A lysine, set in a loop just after two glycines, marks the surface explored here on a bacterial glutaredoxin domain-containing protein. The binder is an antibody Fv, with its heavy and light chains each numbered sequentially. All structures and effects on binding described here come from prediction, not laboratory measurement.

Target: MSKVTMYVKDGCPYCAAARKHFTEEGYEITEINVPKTPGAREKMLELSGGKSMVPVIVAEDGTVTVGFGGG

Starting design: VH: QVQLQESGAEVMKPGASVKISCKATGYTSKYSRYEWVKQRPGHGLEWIGEIYPYNGKTYYNEKFKGKATFTADTSSNTAYMQLSSLTSEDSAVYYCARWDRLNSYWGQGTTLTVSS VL: DIELTQSPATLSVTPGDSVSLSCRASQSVDDFLHWYQQKSHESPRLLIKYASRLASGIPSRFSGSGSGTDFTLSINSVETEDFGMYFCQQDYSHLSTFGGGTKLEIK

Co-folded model of the target and the binder:
């Protein structure tokens, strides 16, 4: 089963769209709620190159996608 | 920690193209991004766009689409900006900046003069 | 596009004065607002990152506050080396912008 880790926040439409997409593609999704998870914000910012864009999506091979359908 | 060295000053004729380089040294992160910034004499800072070297993704200020093109070479840790169809309006100092592990590092600037 | 409006355009002060510089965004950028100092003939230098975090090597007389749309850079007891230009930058989205700048000059 393919796996992704998603750095997200509540009320984020792009995060909801990403969740739907990966669910429909049969991925096992691990979500990290950034505001509610100590240390997660710094990790997300390191992965995103300092940008606020959520979701930040990390594939098993370490590939990072910043954002989902939005800019 | 991270240092950025830009290529030297350029004097160009209208209609030409120029490619400015920005080499990063020091301990750098894979997930960093470069920004390119224009500053004309007596003016503020104007954001041109950005590139993520590890996947080549680029984003441009609409004003500079068709004018600027970004590339990056991860093996040499160097980013490039090409400016095409040069006019006198392109005469400026061009900075590269790099966001790396929550810090912003700036090159020394590249002066471009476009004259007849 | 997210516009940043800096005010005042010029601020004339005597060393020892305490000052505040404003940056206002046309829409929320959360805390993705950074402040830079640029002295004559130099590259910009990061002062404050993420609205309120002091950058490495920056004196504690500099501080930042705000979130969303209204941001302030404060300099407590201005020193002679502080005169120059100050810019704010938002990088909330992939389309970053700079404010127009505030010139801090000696009265």
């Amino acid at each position: 089963m393919s796996k992704v880790t998603m750095y997200v926040k509540d009320g984020c439409p792009y995060c909801a769209a990403a969740r739907k997409h990966f669910t429909e593609e049969g991925y096992e999704i691990t979500e990290i709620n950034v505001p509610k998870t100590p240390g997660a914000r710094e990790k997300m910012l390191e992965l995103s190159g300092g940008k606020s864009m959520v979701p930040v999506i990390v594939a098993e091979d370490g590939t990072v996608t910043v954002g989902f359908g939005g800019g | 920690q991270v240092q950025l060295q830009e290529s030297g000053a350029e004097v160009m004729k209208p209609g030409a193209s120029v490619k400015i380089s920005c080499k990063a040294t020091g301990y750098t992160s894979k997930y960093s991004r470069y920004e390119w910034v224009k500053q004309r004499p007596g003016h503020g800072l104007e954001w041109i766009g950005e590139i993520y070297p590890y996947n080549g993704k680029t984003y441009y200020n609409e004003k500079f689409k068709g004018k600027a093109t970004f590339t990056a070479d991860t093996s040499s840790n160097t980013a490039y900006m090409q400016l095409s169809s040069l006019t006198s309006e392109d005469s400026a100092v061009y900075y590269c900046a790099r966001w790396d592990r929550l810090n912003s590092y700036w090159g020394q600037g590249t002066t471009l003069t476009v004259s007849s | 596009d997210i516009e940043l409006t800096q005010s005042p355009a010029t601020l004339s002060v005597t060393p020892g004065d305490s000052v505040s510089l404003s940056c206002r965004a046309s829409q929320s950028v959360d805390d993705f607002l950074h402040w830079y100092q640029q002295k004559s003939h130099e590259s910009p230098r990061l002062l404050i990152k993420y609205a309120s975090r002091l950058a490495s090597g920056i004196p504690s007389r500099f501080s930042g506050s705000g979130s969303g749309t209204d941001f302030t850079l404060s300099i407590n007891s201005v020193e002679t080396e502080d005169f120059g230009m100050y810019f704010c930058q938002q990088d909330y989205s992939h389309l970053s912008t700079f404010g127009g700048g505030t010139k801090l000059e000696i009265k």

Each design is compared with the working design, the best so far.

Does heavy Y31M/R33Y, in CDR-H1, lose or gain affinity relative to the start?

Result: It loses predicted affinity. Neither antibody has a reliably modelled position on the target, so contacts cannot explain the loss. The start remains the working design.

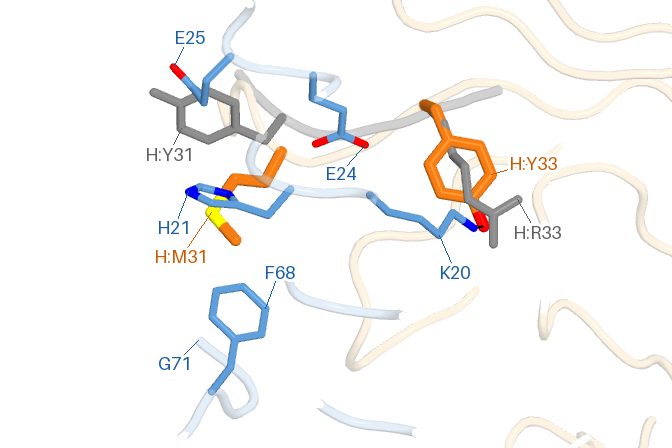
Heavy Y31M/R33Y, with the old binder laid onto the new pose near target H21, E24 and F68; old side chains are gray, new ones orange and target residues blue. Dashes in these pictures mark polar contacts in a single prediction; the text goes by what most predictions agree on, which may be fewer bonds.

What does heavy S32G/Y52M, spanning CDR-H1 and CDR-H2, do to binding?

Result: It strengthens predicted binding and becomes the working design. A credible pose emerges, with heavy M52 against target S48 and V66, while heavy G32 makes no consistent contact. Glycine may let its loop bend and methionine may fit the surface, but their contributions cannot be separated.

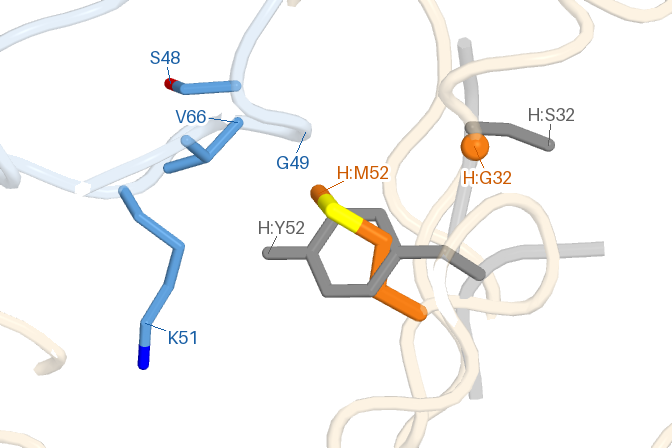
Heavy S32G/Y52M near target S48, G49, K51 and V66.

How would you tag heavy Y54N, in CDR-H2: better, worse or tie?

Result: Far better, by prediction. The tyrosine rested on target V64. Asparagine lies against target T63 and V64 and hydrogen-bonds to the backbone of G62 and V64. Heavy N55 also gains a bond to that V64 backbone, although heavy Y31 loses its bond to target G62. A small amide seems well suited to this strand's exposed backbone, and the mutation is kept.

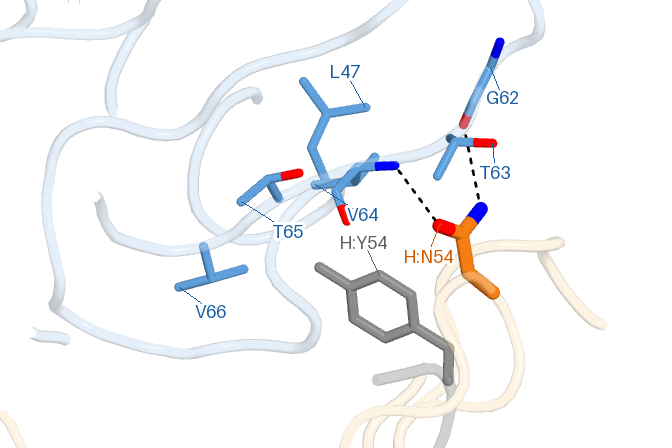
Heavy Y54N beside target G62, T63 and V64.

Would heavy L102S, in CDR-H3, bind better or worse than the working design?

Result: Neither; it is predicted to bind about the same. Leucine leans on E42, L45 and E46 of the target helix, whereas serine has no lasting contact. Heavy Y31 picks up target E46, perhaps compensating. Leucine stays.

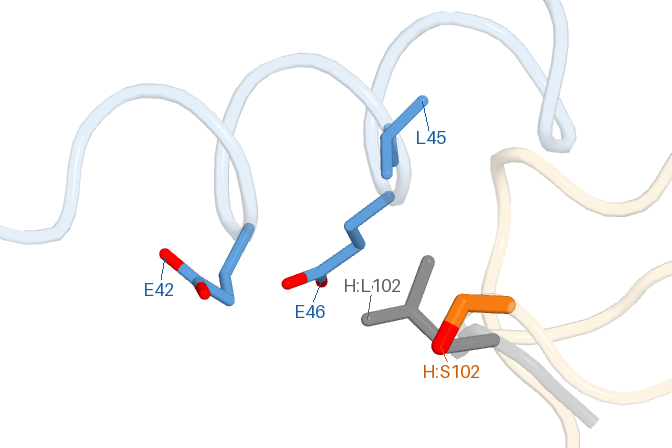
Heavy L102S facing target E42, L45 and E46.

Does heavy L102I with light Y50Q, in CDR-L2, improve recognition?

Result: No, predicted recognition worsens. The isoleucine only grazes target E42 and L45. Light Y50 covered target L45 and hydrogen-bonded to the backbone of target G50, but glutamine merely brushes target R41 and L45. New contacts of heavy Y31 with target E46 and light H94 with target V66 do not make up the difference. The lost ring is a plausible, unproven cause, and both mutations are dropped.

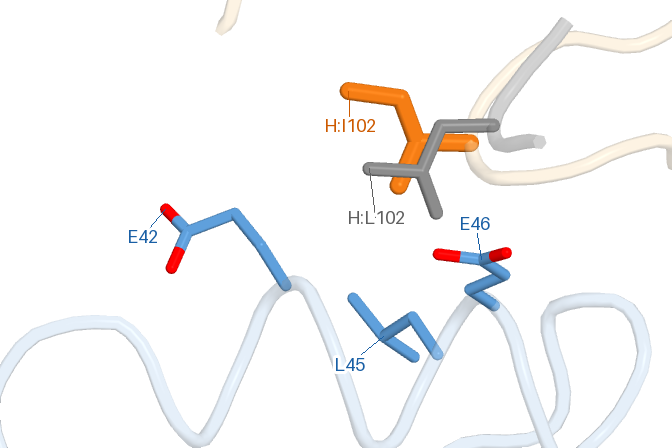
Heavy L102I near target E42, L45 and E46.

Does heavy N54V lose or gain affinity?

Result: It loses computed affinity. Valine is close to asparagine in size, but its side chain cannot hydrogen-bond, and it hardly reaches target G62 and V64. Heavy Y31 regains its bond to the target G62 backbone, yet that appears a poor substitute for the amide. Asparagine stays.

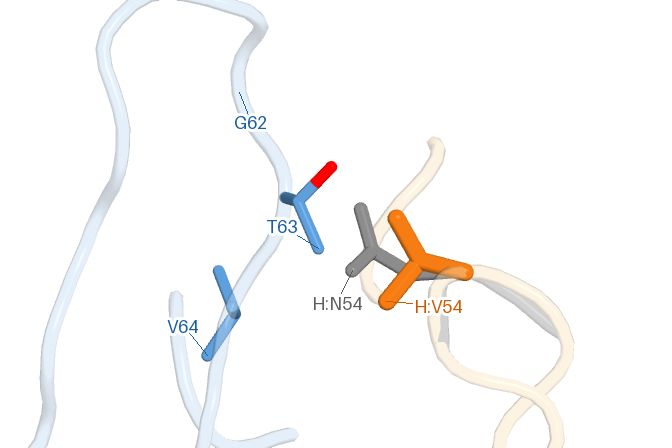
Heavy N54V beside target G62, T63 and V64.

What does heavy L102M do to binding?

Result: Nothing notable; predicted binding holds steady. Methionine keeps the contacts with target E42 and L45, and heavy Y31 takes over E46. One hydrophobic side chain seems to serve like the other, so the working design stands.

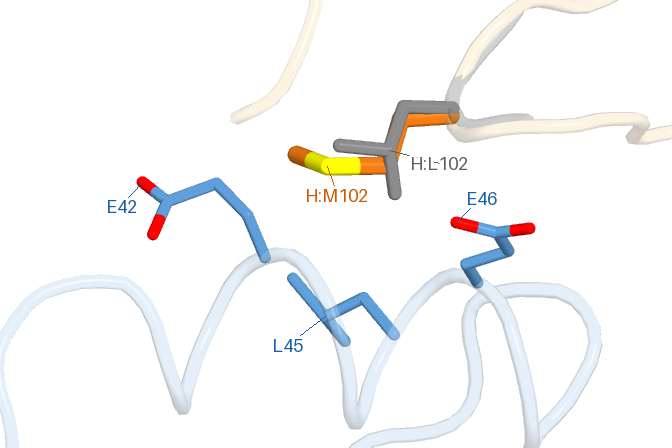
Heavy L102M facing target E42, L45 and E46.

Is heavy R33K better, worse or a tie?

Result: Far worse in the prediction. The arginine lies against target G49 and K51 and hydrogen-bonds to the G49 backbone, despite the like charge of K51 nearby. With lysine, no dependable pose remains. Charge is conserved, so arginine's flat, hydrogen-bonding guanidinium group probably matters more. Arginine stays.

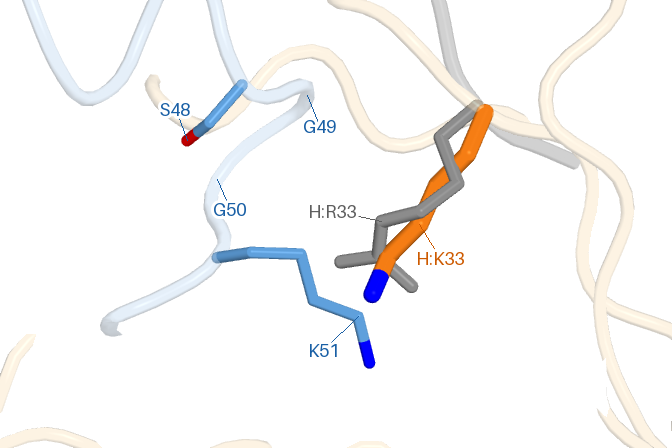
Heavy R33K, laid onto the earlier pose, near target G49, G50 and K51.

Would heavy M52L bind better or worse?

Result: It is expected to bind far worse and is discarded. Methionine sits against target S48, which leucine scarcely meets, and light Y50 loses its bond to the target G50 backbone. A slender, flexible side chain may fit where a branched one unsettles the interface.

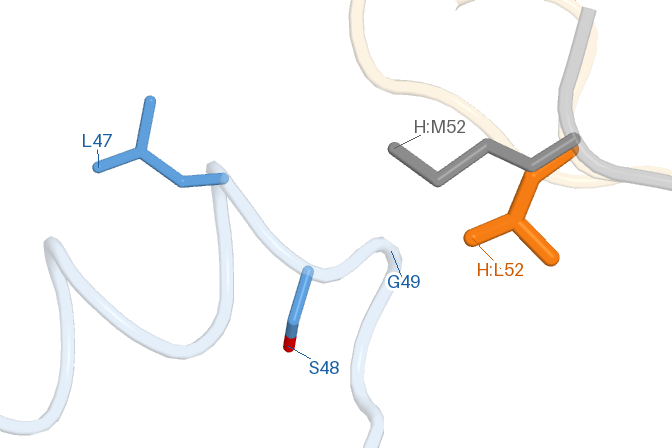
Heavy M52L near target L47, S48 and G49.

Does light F32T, in CDR-L1, improve recognition?

Result: Yes, predicted recognition improves, making this the working design. Phenylalanine pressed against target L45 and S52; threonine hydrogen-bonds to S52. Light D91 now meets target K51 in a salt bridge, and light Y92 gains a backbone-to-backbone bond with target M53. The smaller, polar residue may let CDR-L3 settle closer to the target loop.

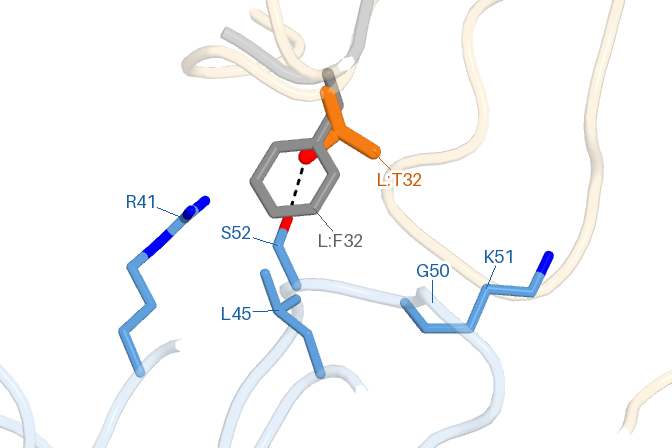
Light F32T near target L45, K51 and S52.

Does heavy Y31R lose or gain affinity?

Result: It loses a great deal of predicted affinity. Tyrosine lies on target L47 and V64. Arginine keeps L47 and bonds to the target G62 backbone, but heavy N54 loses its bonds to target G62 and V64, and heavy M52 leaves target S48. The ring seems to suit this hydrophobic patch and support CDR-H2, and it stays.

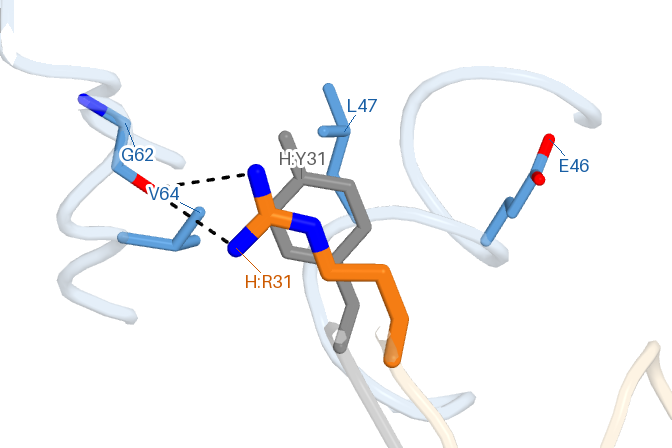
Heavy Y31R near target L47, G62 and V64.

What does light Y92F, in CDR-L3, do to binding?

Result: Modelled binding barely changes. The tyrosine's backbone bonds to target S52 and M53 give way to a faint touch. Heavy L102 also loses target E46, and light S93 loses target M53. These losses do not explain a tie, and the mutation is not adopted.

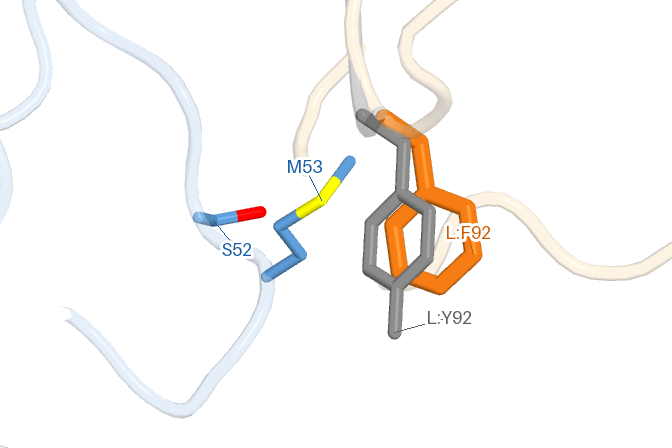
Light Y92F beside target S52 and M53.

How would you tag heavy N54Y/W99Y, spanning CDR-H2 and CDR-H3?

Result: Far worse, as computed, with no trustworthy pose. Heavy N54 bonded to the target strand, while heavy W99 only skimmed target G49. Restoring tyrosine at heavy 54 reverses an earlier large gain and is the likelier cause, though W99Y may contribute. Neither is kept.

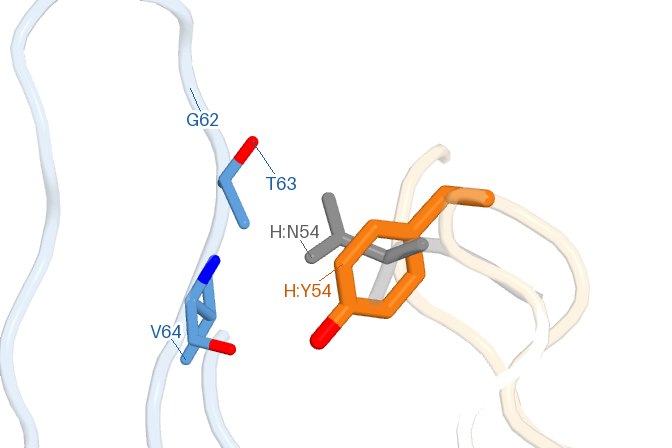
Heavy N54Y, laid onto the earlier pose, beside target G62, T63 and V64.

Would heavy R33I with light Y92D bind better or worse?

Result: Far worse is the prediction, and the pose becomes uncertain. Isoleucine cannot supply the arginine's hydrogen bond to target G49, and aspartate puts a charge where light Y92 met target S52 and M53. The lysine design suggests that losing arginine could suffice, but the effects are not separated. Both are dropped.

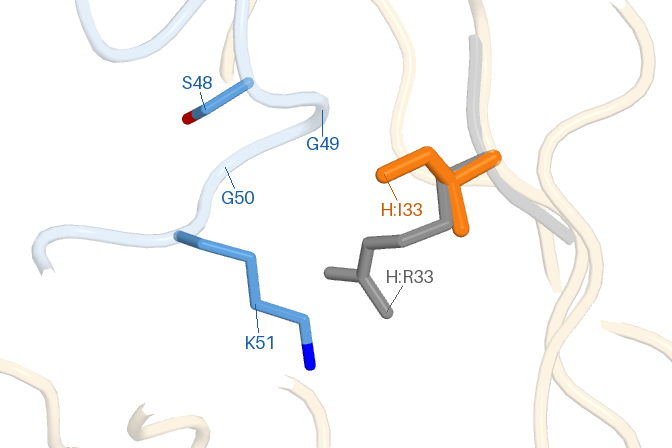
Heavy R33I, laid onto the earlier pose, near target G49, G50 and K51.

Does heavy L102G improve recognition?

Result: No; predicted recognition is essentially unaffected. Glycine gives up the target helix and light Y92 and S93 lose their contacts with target M53, while heavy Y31 gains target E46. As with serine, the leucine's packing looks dispensable. The working design stands.

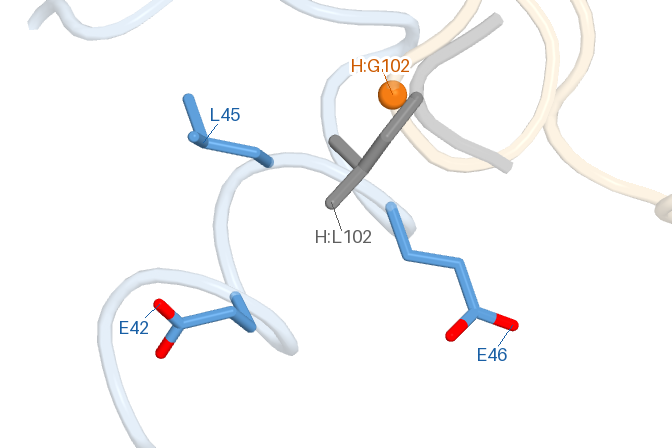
Heavy L102G facing target E42, L45 and E46.

Does light S93E, in CDR-L3, lose or gain affinity?

Result: Neither, by prediction. The backbone bond to target K51 survives and light H94 adds another, but glutamate forms no salt bridge. Light 93 stops packing on target M53, light Y92 loses its bond there, and heavy L102 loses target E46. The backbone may matter more than the side chain here. Serine stays.

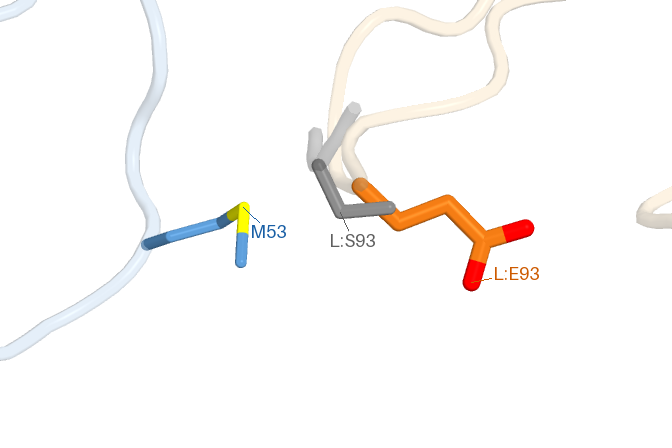
Light S93E beside target M53.

What does heavy L102I do to binding on its own?

Result: Predicted binding holds steady, so leucine stays. Isoleucine retains target E42 and L45 but not E46, and light Y92 and S93 lose contacts with target M53. This tie points to light Y50Q as the cause of the earlier paired loss, although the working design has since changed.

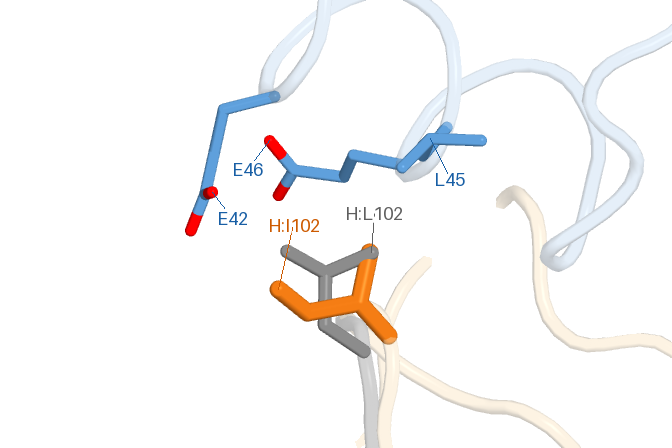
Heavy L102I facing target E42, L45 and E46.

The best design overall carries heavy S32G/Y52M/Y54N and light F32T. It is predicted to bind far better than the start, with a confidently modelled interface.

Final design: VH: QVQLQESGAEVMKPGASVKISCKATGYTSKYGRYEWVKQRPGHGLEWIGEIMPNNGKTYYNEKFKGKATFTADTSSNTAYMQLSSLTSEDSAVYYCARWDRLNSYWGQGTTLTVSS VL: DIELTQSPATLSVTPGDSVSLSCRASQSVDDTLHWYQQKSHESPRLLIKYASRLASGIPSRFSGSGSGTDFTLSINSVETEDFGMYFCQQDYSHLSTFGGGTKLEIK

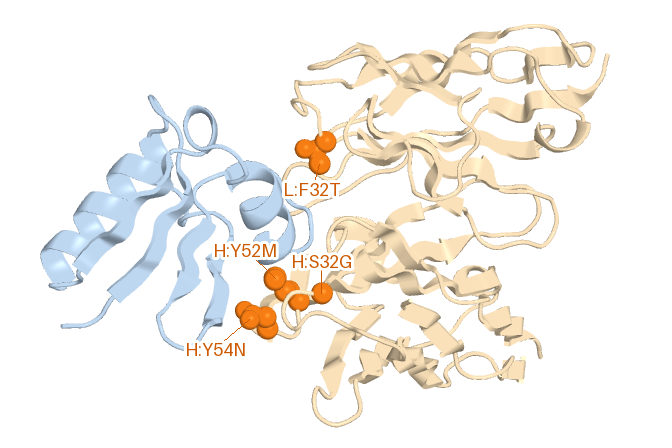
The final complex, with the target pale blue, the binder pale orange and side chains that differ from the start as orange spheres.

The predictions favor a binder that hydrogen-bonds to this target's exposed backbone: asparagine at heavy 54 for target G62 and V64, arginine at heavy 33 for target G49, and probably tyrosine at light 50 for target G50. They also favor tyrosine at heavy 31 over target L47 and V64, flexible methionine at heavy 52 against target S48, and small, polar threonine at light 32 beside target S52. Salt bridges join heavy E50 and light D91 to target K51, and light D31 to target R41, though none was tested by mutation.

Heavy 102 tolerates varied side chains, and light 92 and 93 accept phenylalanine and glutamate respectively. The predictions argue against tyrosine or valine at heavy 54, arginine at heavy 31, and even the seemingly conservative lysine at heavy 33 or leucine at heavy 52.